# Side-chain requirements of a minibinder against a bacterial plasmid stabilization protein

The surface covered by the binder comprised a positively charged helix, neighbouring strands with exposed hydrophobic side chains, and a loop bearing aromatic and acidic residues. It belonged to a bacterial plasmid stabilization protein, and the binder was a helical miniprotein of 89 residues. All structures and binding effects described here were computed, not measured.

Target sequence: MKIVFKESFVKRLENQLRFIAKDKPKAARKFKKDVLIKIKTIATNPYLYRKSIYFEDESIRDLIFRGYTIVYRITKKQIEVFGFVKYQEKSVD

Starting binder sequence: ESELERRLRELQASLDEPSAARAAERRAVARGIAEDPDRLYRLGMMFQLYLQMFGDPRLSEATDALGDALFRGSSPEAVRRALRRLAEQ

Predicted complex (target, then binder):
């Protein structure tokens, strides 16, 4: 099944990669490679990852990878990877 | 589930038809989340993902400000400020 990356996802991922690369450029390159490999598993089994906790729609799924949530929507024709957020507990007051 | 949370989920569910009424509802929900004393970060994250799903270019800067505030673990005031900016667009 075809994977489409929405501009919103690409922009948020690139922002995070730039932030990491300021101090650790090697780690940023590895993170990018690893997350894209993980995302490719969706094409083989679109329902592999759990239903999103942010939406009431079973076609929207959360792939959790290294403290980040990648959110995608399964349609009849394609998988739309649209969301990239960091999950943090309420340590930020 | 609060009324504000229900309104946000309705925005999430009815995403295929942009309209002036939907834009007004989006702004009202953003304002409501900005004023919520207890669920700012949870509702802010849900709202941020709704915005990422559509990617409206007119909201791009304000969407990024909200995302940065949530991503960097910024103060509640920074998150509220970003939501109020969205409530005016």
């Amino acid at each position: 099944m075809k994977i489409v990356f929405k501009e919103s996802f690409v922009k948020r991922l690139e922002n995070q990669l730039r932030f990491i690369a300021k101090d650790k450029p090697k780690a940023a390159r590895k993170f990018k490679k690893d997350v894209l490999i993980k995302i490719k598993t969706i094409a083989t089994n679109p329902y592999l990852y759990r239903k999103s906790i942010y939406f009431e729609d079973e076609s929207i799924r959360d792939l959790i990878f290294r403290g980040y949530t990648i959110v995608y929507r399964i349609t009849k024709k394609q998988i739309e990877v649209f969301g990239f957020v960091k999950y943090q507990e309420k340590s930020v007051d | 589930e609060s009324e504000l949370e229900r309104r946000l989920r309705e925005l999430q569910a009815s995403l295929d038809e942009p309209s002036a009424a939907r834009a007004a509802e989006r702004r009202a929900v953003a304002r409501g989340i900005a004023e919520d004393p207890d669920r700012l970060y949870r509702l802010g994250m849900m709202f941020q993902l709704y915005l990422q799903m559509f990617g409206d270019p007119r909201l791009s800067e304000a969407t990024d400000a909200l995302g940065d505030a949530l991503f960097r673990g910024s103060s509640p005031e920074a998150v509220r400020r970003a939501l109020r900016r969205l409530a005016e667009q």

Binder helix 1 lay against the target loop at Y54, F55 and E56, helix 3 crossed the target strand from F82 to V85, and helix 4 faced target K11 and R12. Each step made several substitutions in the incumbent, the best binder so far, and was judged against it.

## The aromatic loop and its surroundings

The first step combined E1M with M45R. Binder E1 had lain near the like charge of target E56, and M45 against Y54 and V85. Predicted binding was improved, and the variant became the incumbent. M1 only grazed target E56, R45 rested on target Q88, and binder Q52 rearranged its hydrogen bonds. Relief of charge repulsion may have helped, although neither substitution was tested alone.

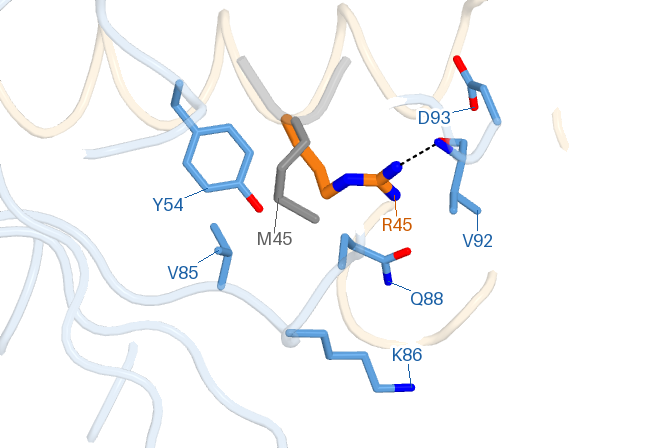
M45R, with the old side chain in gray, the new in orange, and target residues including Y54, V85 and Q88 in blue. In every panel, a dashed line is a polar contact in that particular model; a bond that most other predictions lack is treated as absent in the text.

Step two introduced R45H, M46W, D64R and F71S. On the target, the original residues had respectively contacted Q88, brushed Y54, formed a salt bridge with K11, and nestled among Q16, Y68 and F84 to K86. The variant scored far below the incumbent and could not be placed reliably. An arginine facing target K11 plausibly turned attraction into repulsion.

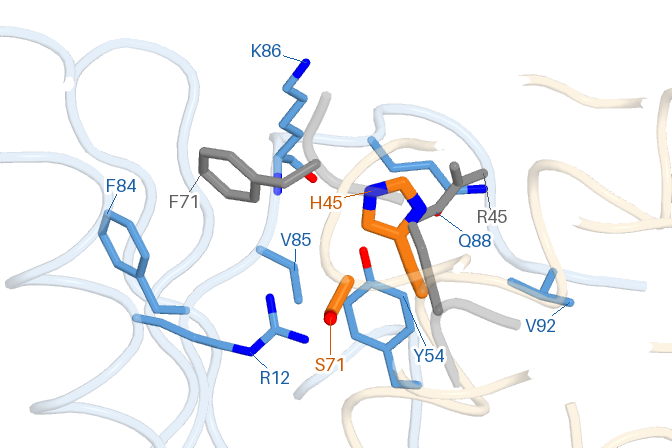
R45H and F71S near target Y54, F84, K86 and Q88.

M1E, L40D, M53F and S60D followed. Binder M1 and L40 had marginal contacts with target E56 and D93; M53 lay on target F55 and F82, its backbone bonded to K6; and S60 hydrogen-bonded to target K11. Predicted affinity decreased sharply. No dependable arrangement emerged, so renewed repulsion at position 1 could not be distinguished from other causes, such as a rigid ring fitting poorly at 53.

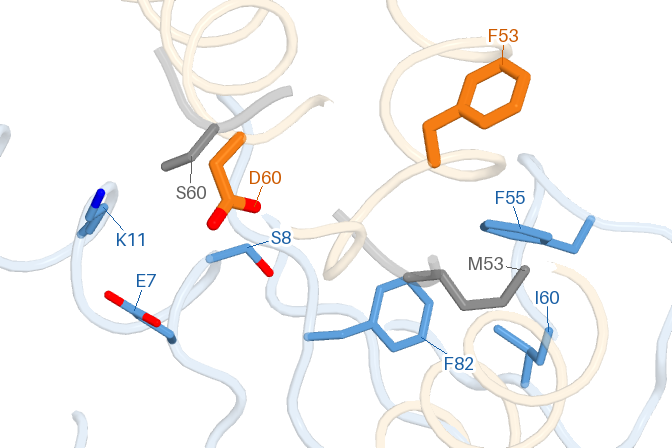
M53F and S60D laid onto the incumbent's pose, beside target K11, F55 and F82.

## The C-terminal tail and adjoining strand

Step four paired R42K with D68L. Binder R42 had engaged target D93 through packing and a backbone hydrogen bond, while D68 formed a salt bridge with target R12 and a hydrogen bond with N15. The pair was predicted to destabilize the complex greatly. K42 kept only the backbone bond, and L68 found no lasting partner. Leucine cannot complement an arginine's charge, so the missing salt bridge probably contributed.

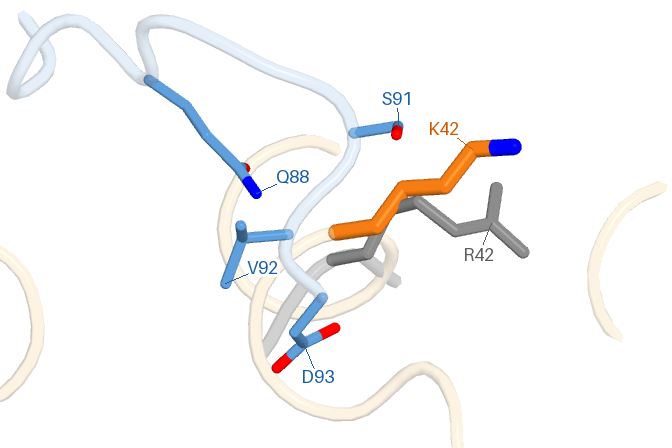
R42K beside target S91, V92 and D93.

L40H and R42W altered two residues of helix 3 that had met target D93, the first faintly and the second closely. Predicted binding was much reduced, and the binder's position became uncertain. Tryptophan may have suited the acidic end of the target less well than arginine, but there were no contacts to confirm this.

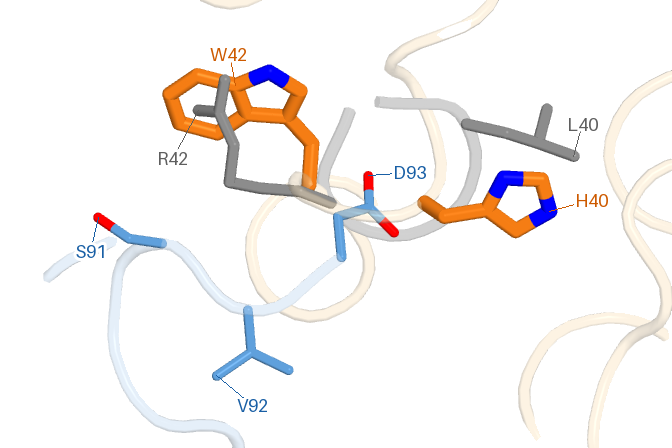
R42W and L40H superposed on the incumbent's pose, with target S91, V92 and D93.

In step six, R42F accompanied Q52W. Binder R42 had contacted target D93, and Q52 had hydrogen-bonded to the target backbone at S8 and F82. The result fell far below the incumbent, with no well-defined binding mode. A bulky indole was unlikely to reproduce the bonds of a glutamine amide, although the charge at 42 was lost too.

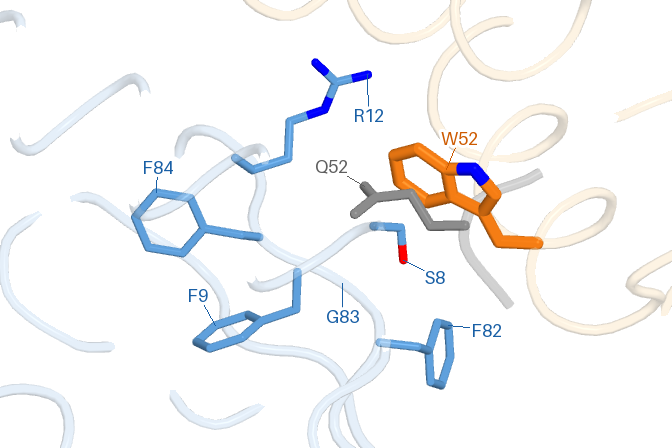
Q52W among target S8, R12, F82 and F84.

R45V and F71A shortened two side chains, one previously against target Q88 and the other against target Q16, Y68 and F84 to K86. Predicted affinity increased, and both were carried forward. V45 settled on target Y54 and V85, whereas A71 scarcely reached Q16 and K86. Binder M46 gained contact with target Y54, and Q52 added packing on target G83 and a bond to the F84 backbone. Closer seating of helix 3 apparently outweighed any cost of losing the ring.

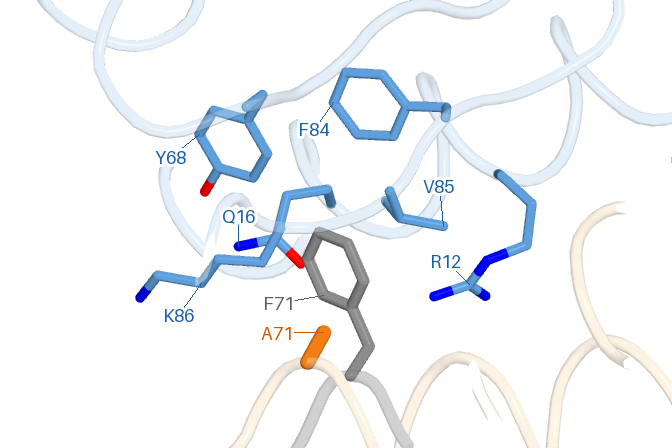
F71A facing target Q16, Y68, F84 and K86.

## The junction of strand and basic helix

Step eight made Q12Y and Q52T. Binder Q12 had bonded to the backbone of target Y54 and leaned on F55, while Q52 linked the backbones of target S8, F82 and F84. A large reduction in predicted binding followed. The binder shifted, Y12 retained only the packing, and T52 hardly met target S8 and F82. Neighbouring binder residues also lost contacts. Threonine was probably too short to span the gap between the target's helix and strand.

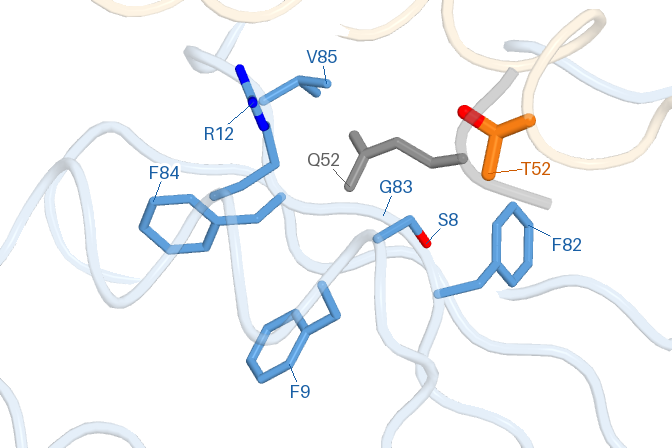
Q52T between target S8, F82 and F84.

V45E, D64K, G67K and D68M were then applied together. V45 had covered target Y54 and V85; D64 had engaged target K11, R12 and N15; and both D68 and the G67 backbone had held target R12. This variant scored far below the incumbent and adopted no credible pose. Removing acids and adding lysines opposite a basic helix offered a likely electrostatic explanation.

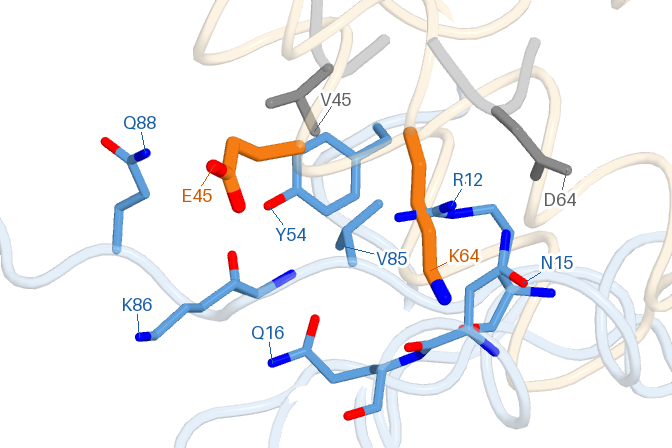
V45E and D64K laid onto the incumbent's pose, near target R12, N15, Y54 and V85.

Step ten comprised R9K, Q48M, S60A and A71I. Binder R9 had paired with target E56 and Q48 with the target F84 backbone, while S60 skimmed target K11 and A71 skimmed Q16 and K86. Predicted affinity decreased. K9 preserved the salt bridge, A60 stayed peripheral, and I71 packed against target Q16, Y68, F84 and K86. M48, however, traded its hydrogen bond for contact with target R12, and Q52 lost its bond to the target S8 backbone. Added hydrophobic contact seemingly failed to compensate.

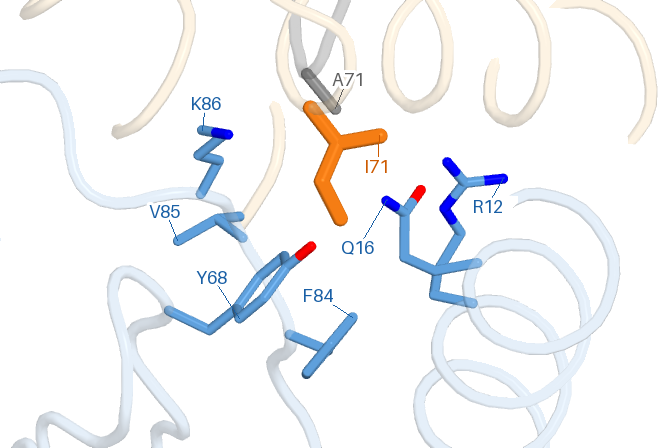
A71I amid target Q16, Y68, F84 and K86.

Next came Q12S, L49I, A71S and R72E. Binder L49 had sat among target Y54, F55, V71, G83 and V85. Q12 had contacted the aromatic loop, A71 had brushed target Q16 and K86, and R72 had rested on target F19. The set was predicted to destabilize the complex severely, leaving its geometry unresolved. Isoleucine branches nearer the backbone than leucine and may have fitted the hydrophobic patch poorly, though its effect was not isolated.

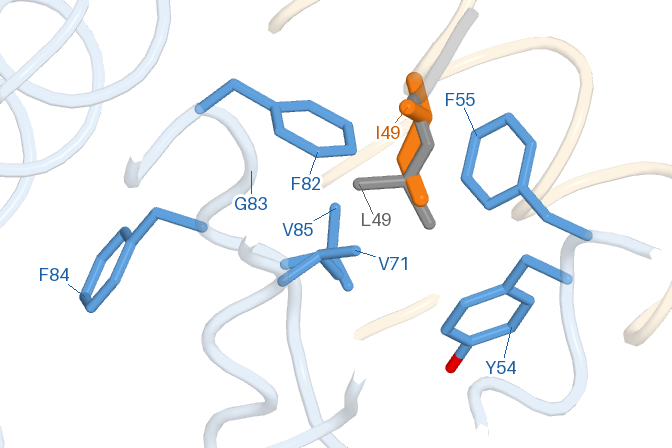
L49I surrounded by target Y54, F55, V71 and V85.

Step twelve placed D64P and R72L in helix 4. D64 had formed salt bridges with target K11 and R12 and a hydrogen bond with N15; R72 had touched target F19. Predicted binding was greatly reduced. L72 maintained that contact, but P64 merely grazed target N15, and binder Q48 and Q52 lost their bonds to target F84. Proline removed the charge and, lacking a backbone NH, may also have distorted the helix.

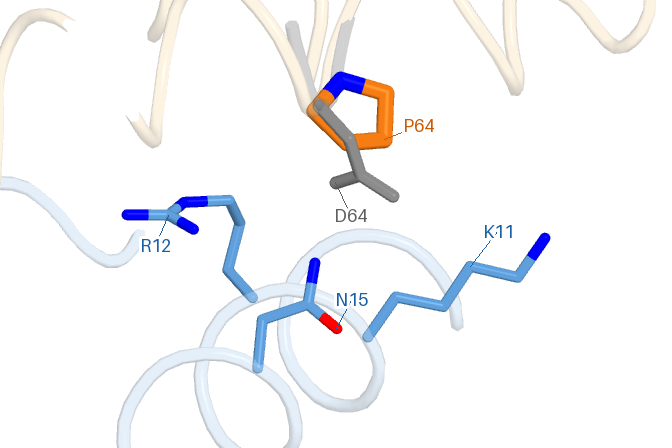
D64P opposite target K11, R12 and N15.

M1R and Q52F replaced a residue in slight contact with target E56 and the glutamine bonded to target S8, F82 and F84. Predicted affinity decreased steeply. R1 made no persistent contact, while F52 packed against the same target residues as the glutamine but formed no hydrogen bonds. This suggested that filling the site was insufficient without polar groups to satisfy the target backbone.

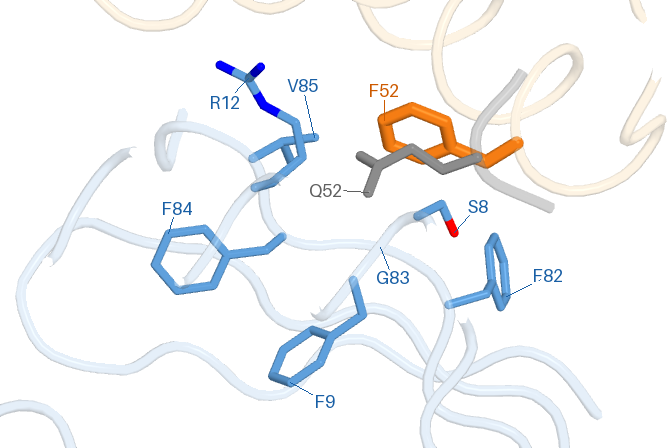
Q52F among target S8, R12, F82 and G83.

In step fourteen, Q48R changed a hydrogen-bonding partner of the target F84 backbone, and L70F changed a residue without regular target contact. The variant ranked far below the incumbent, and its placement was unreliable. Repulsion from target R12 and crowding within the binder were both possible, but no contacts were available to decide.

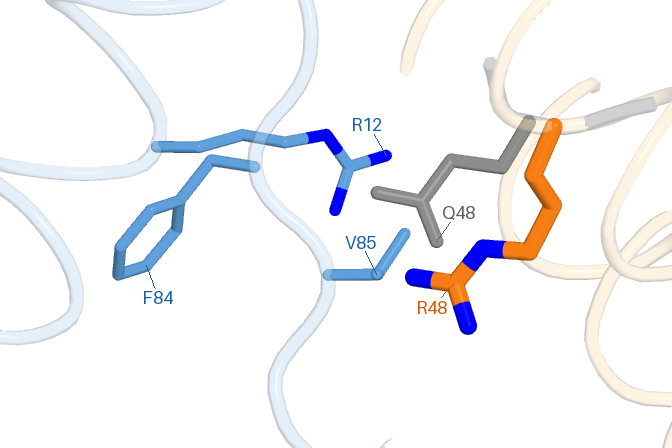
Q48R near target R12, F84 and V85.

Q52T was then combined with G67Q. Q52 had bridged the target's helix and strand, and the G67 backbone had bonded to target R12. Predicted binding was strongly reduced. T52 lay against target S8 and F82, and Q67 against target R12, but neither kept the hydrogen bonds. The result was consistent with a need for glutamine at 52, although that position never changed alone.

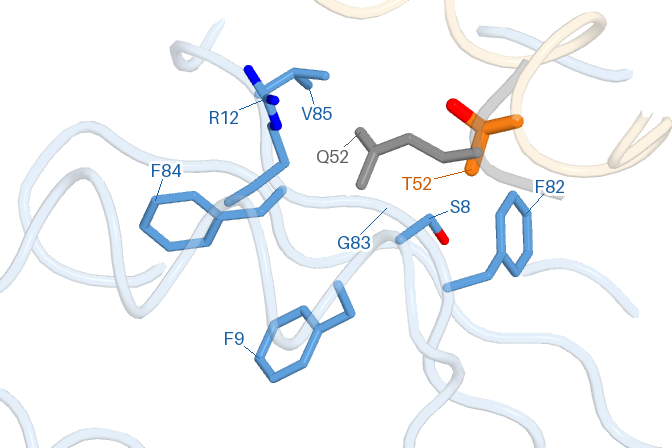
Q52T beside target S8, R12, F82 and F84.

## The flanks of the hydrophobic patch

Step sixteen brought together L15V, V45R, M53L and A71D. Binder L15 had lacked a stable partner. On the target, V45 had covered Y54 and V85, M53 had contacted K6, F55 and F82, and A71 had just reached Q16 and K86. The combination was predicted to stabilize the complex and became the incumbent.

D71 formed a salt bridge with target R12 and a hydrogen bond to the K86 backbone, while R45 preserved the packing of valine. L53 exchanged target F55 for R73, which also brushed binder V15 and gained a salt bridge with binder D16. The new charge pairs plausibly outweighed the loss of the Q48 hydrogen bond and of packing on target G83.

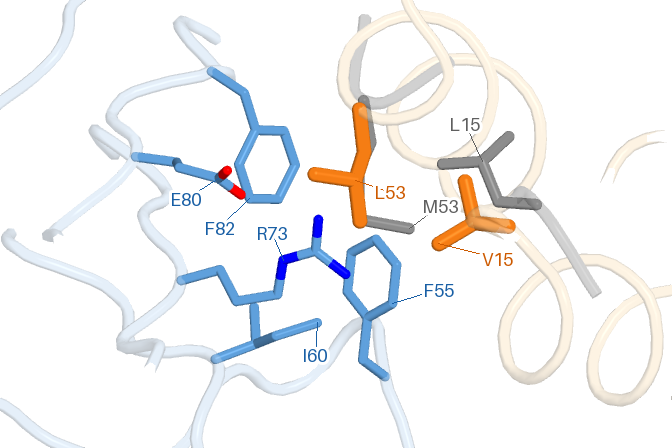
M53L and L15V near target F55, R73 and F82.

R9K and D16L altered binder residues that had formed salt bridges with target E56 and R73, respectively. The variant scored below the incumbent. K9 retained its salt bridge, whereas L16 only rested against target R73, and the backbone of binder D64 lost a bond to target R12. Removal of the charge at 16 seemed the likelier cause, although a cost from R9K was not excluded.

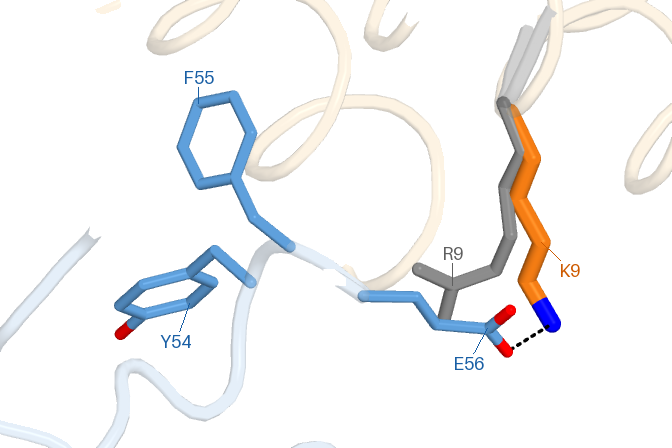
R9K alongside target Y54, F55 and E56.

## The interface as a whole

The best design came from step sixteen and differed from the start by E1M, L15V, M45R, M53L and F71D. It scored far above the starting binder, and its interface was predicted with confidence.

Final binder sequence: MSELERRLRELQASVDEPSAARAAERRAVARGIAEDPDRLYRLGRMFQLYLQLFGDPRLSEATDALGDALDRGSSPEAVRRALRRLAEQ

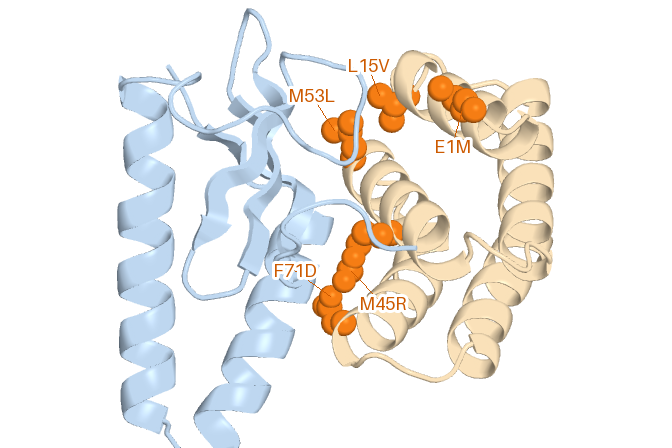
The final complex, with the target in pale blue, the binder in pale orange, and side chains that differ from the start as orange spheres.

Because substitutions came in groups, preferences at single positions remained inferences. In helix 3, the predictions favored Q52 for bonding to the target backbone, with leucines at 49 and 53 covering hydrophobic surface. Position 45 accepted valine or arginine against target Y54 and V85, and binder Q12 held the aromatic loop.

Around this centre they favored complementary charge: binder D64, D68 and D71 opposite target K11 and R12, D16 opposite target R73, and R9 and R42 opposite target E56 and D93. An aromatic ring at 71 was dispensable. The predictions argued against aromatic or shortened side chains at 52, positive charge or proline at 64, and exchanging the polar contacts at 16, 48 or 68 for hydrophobic side chains.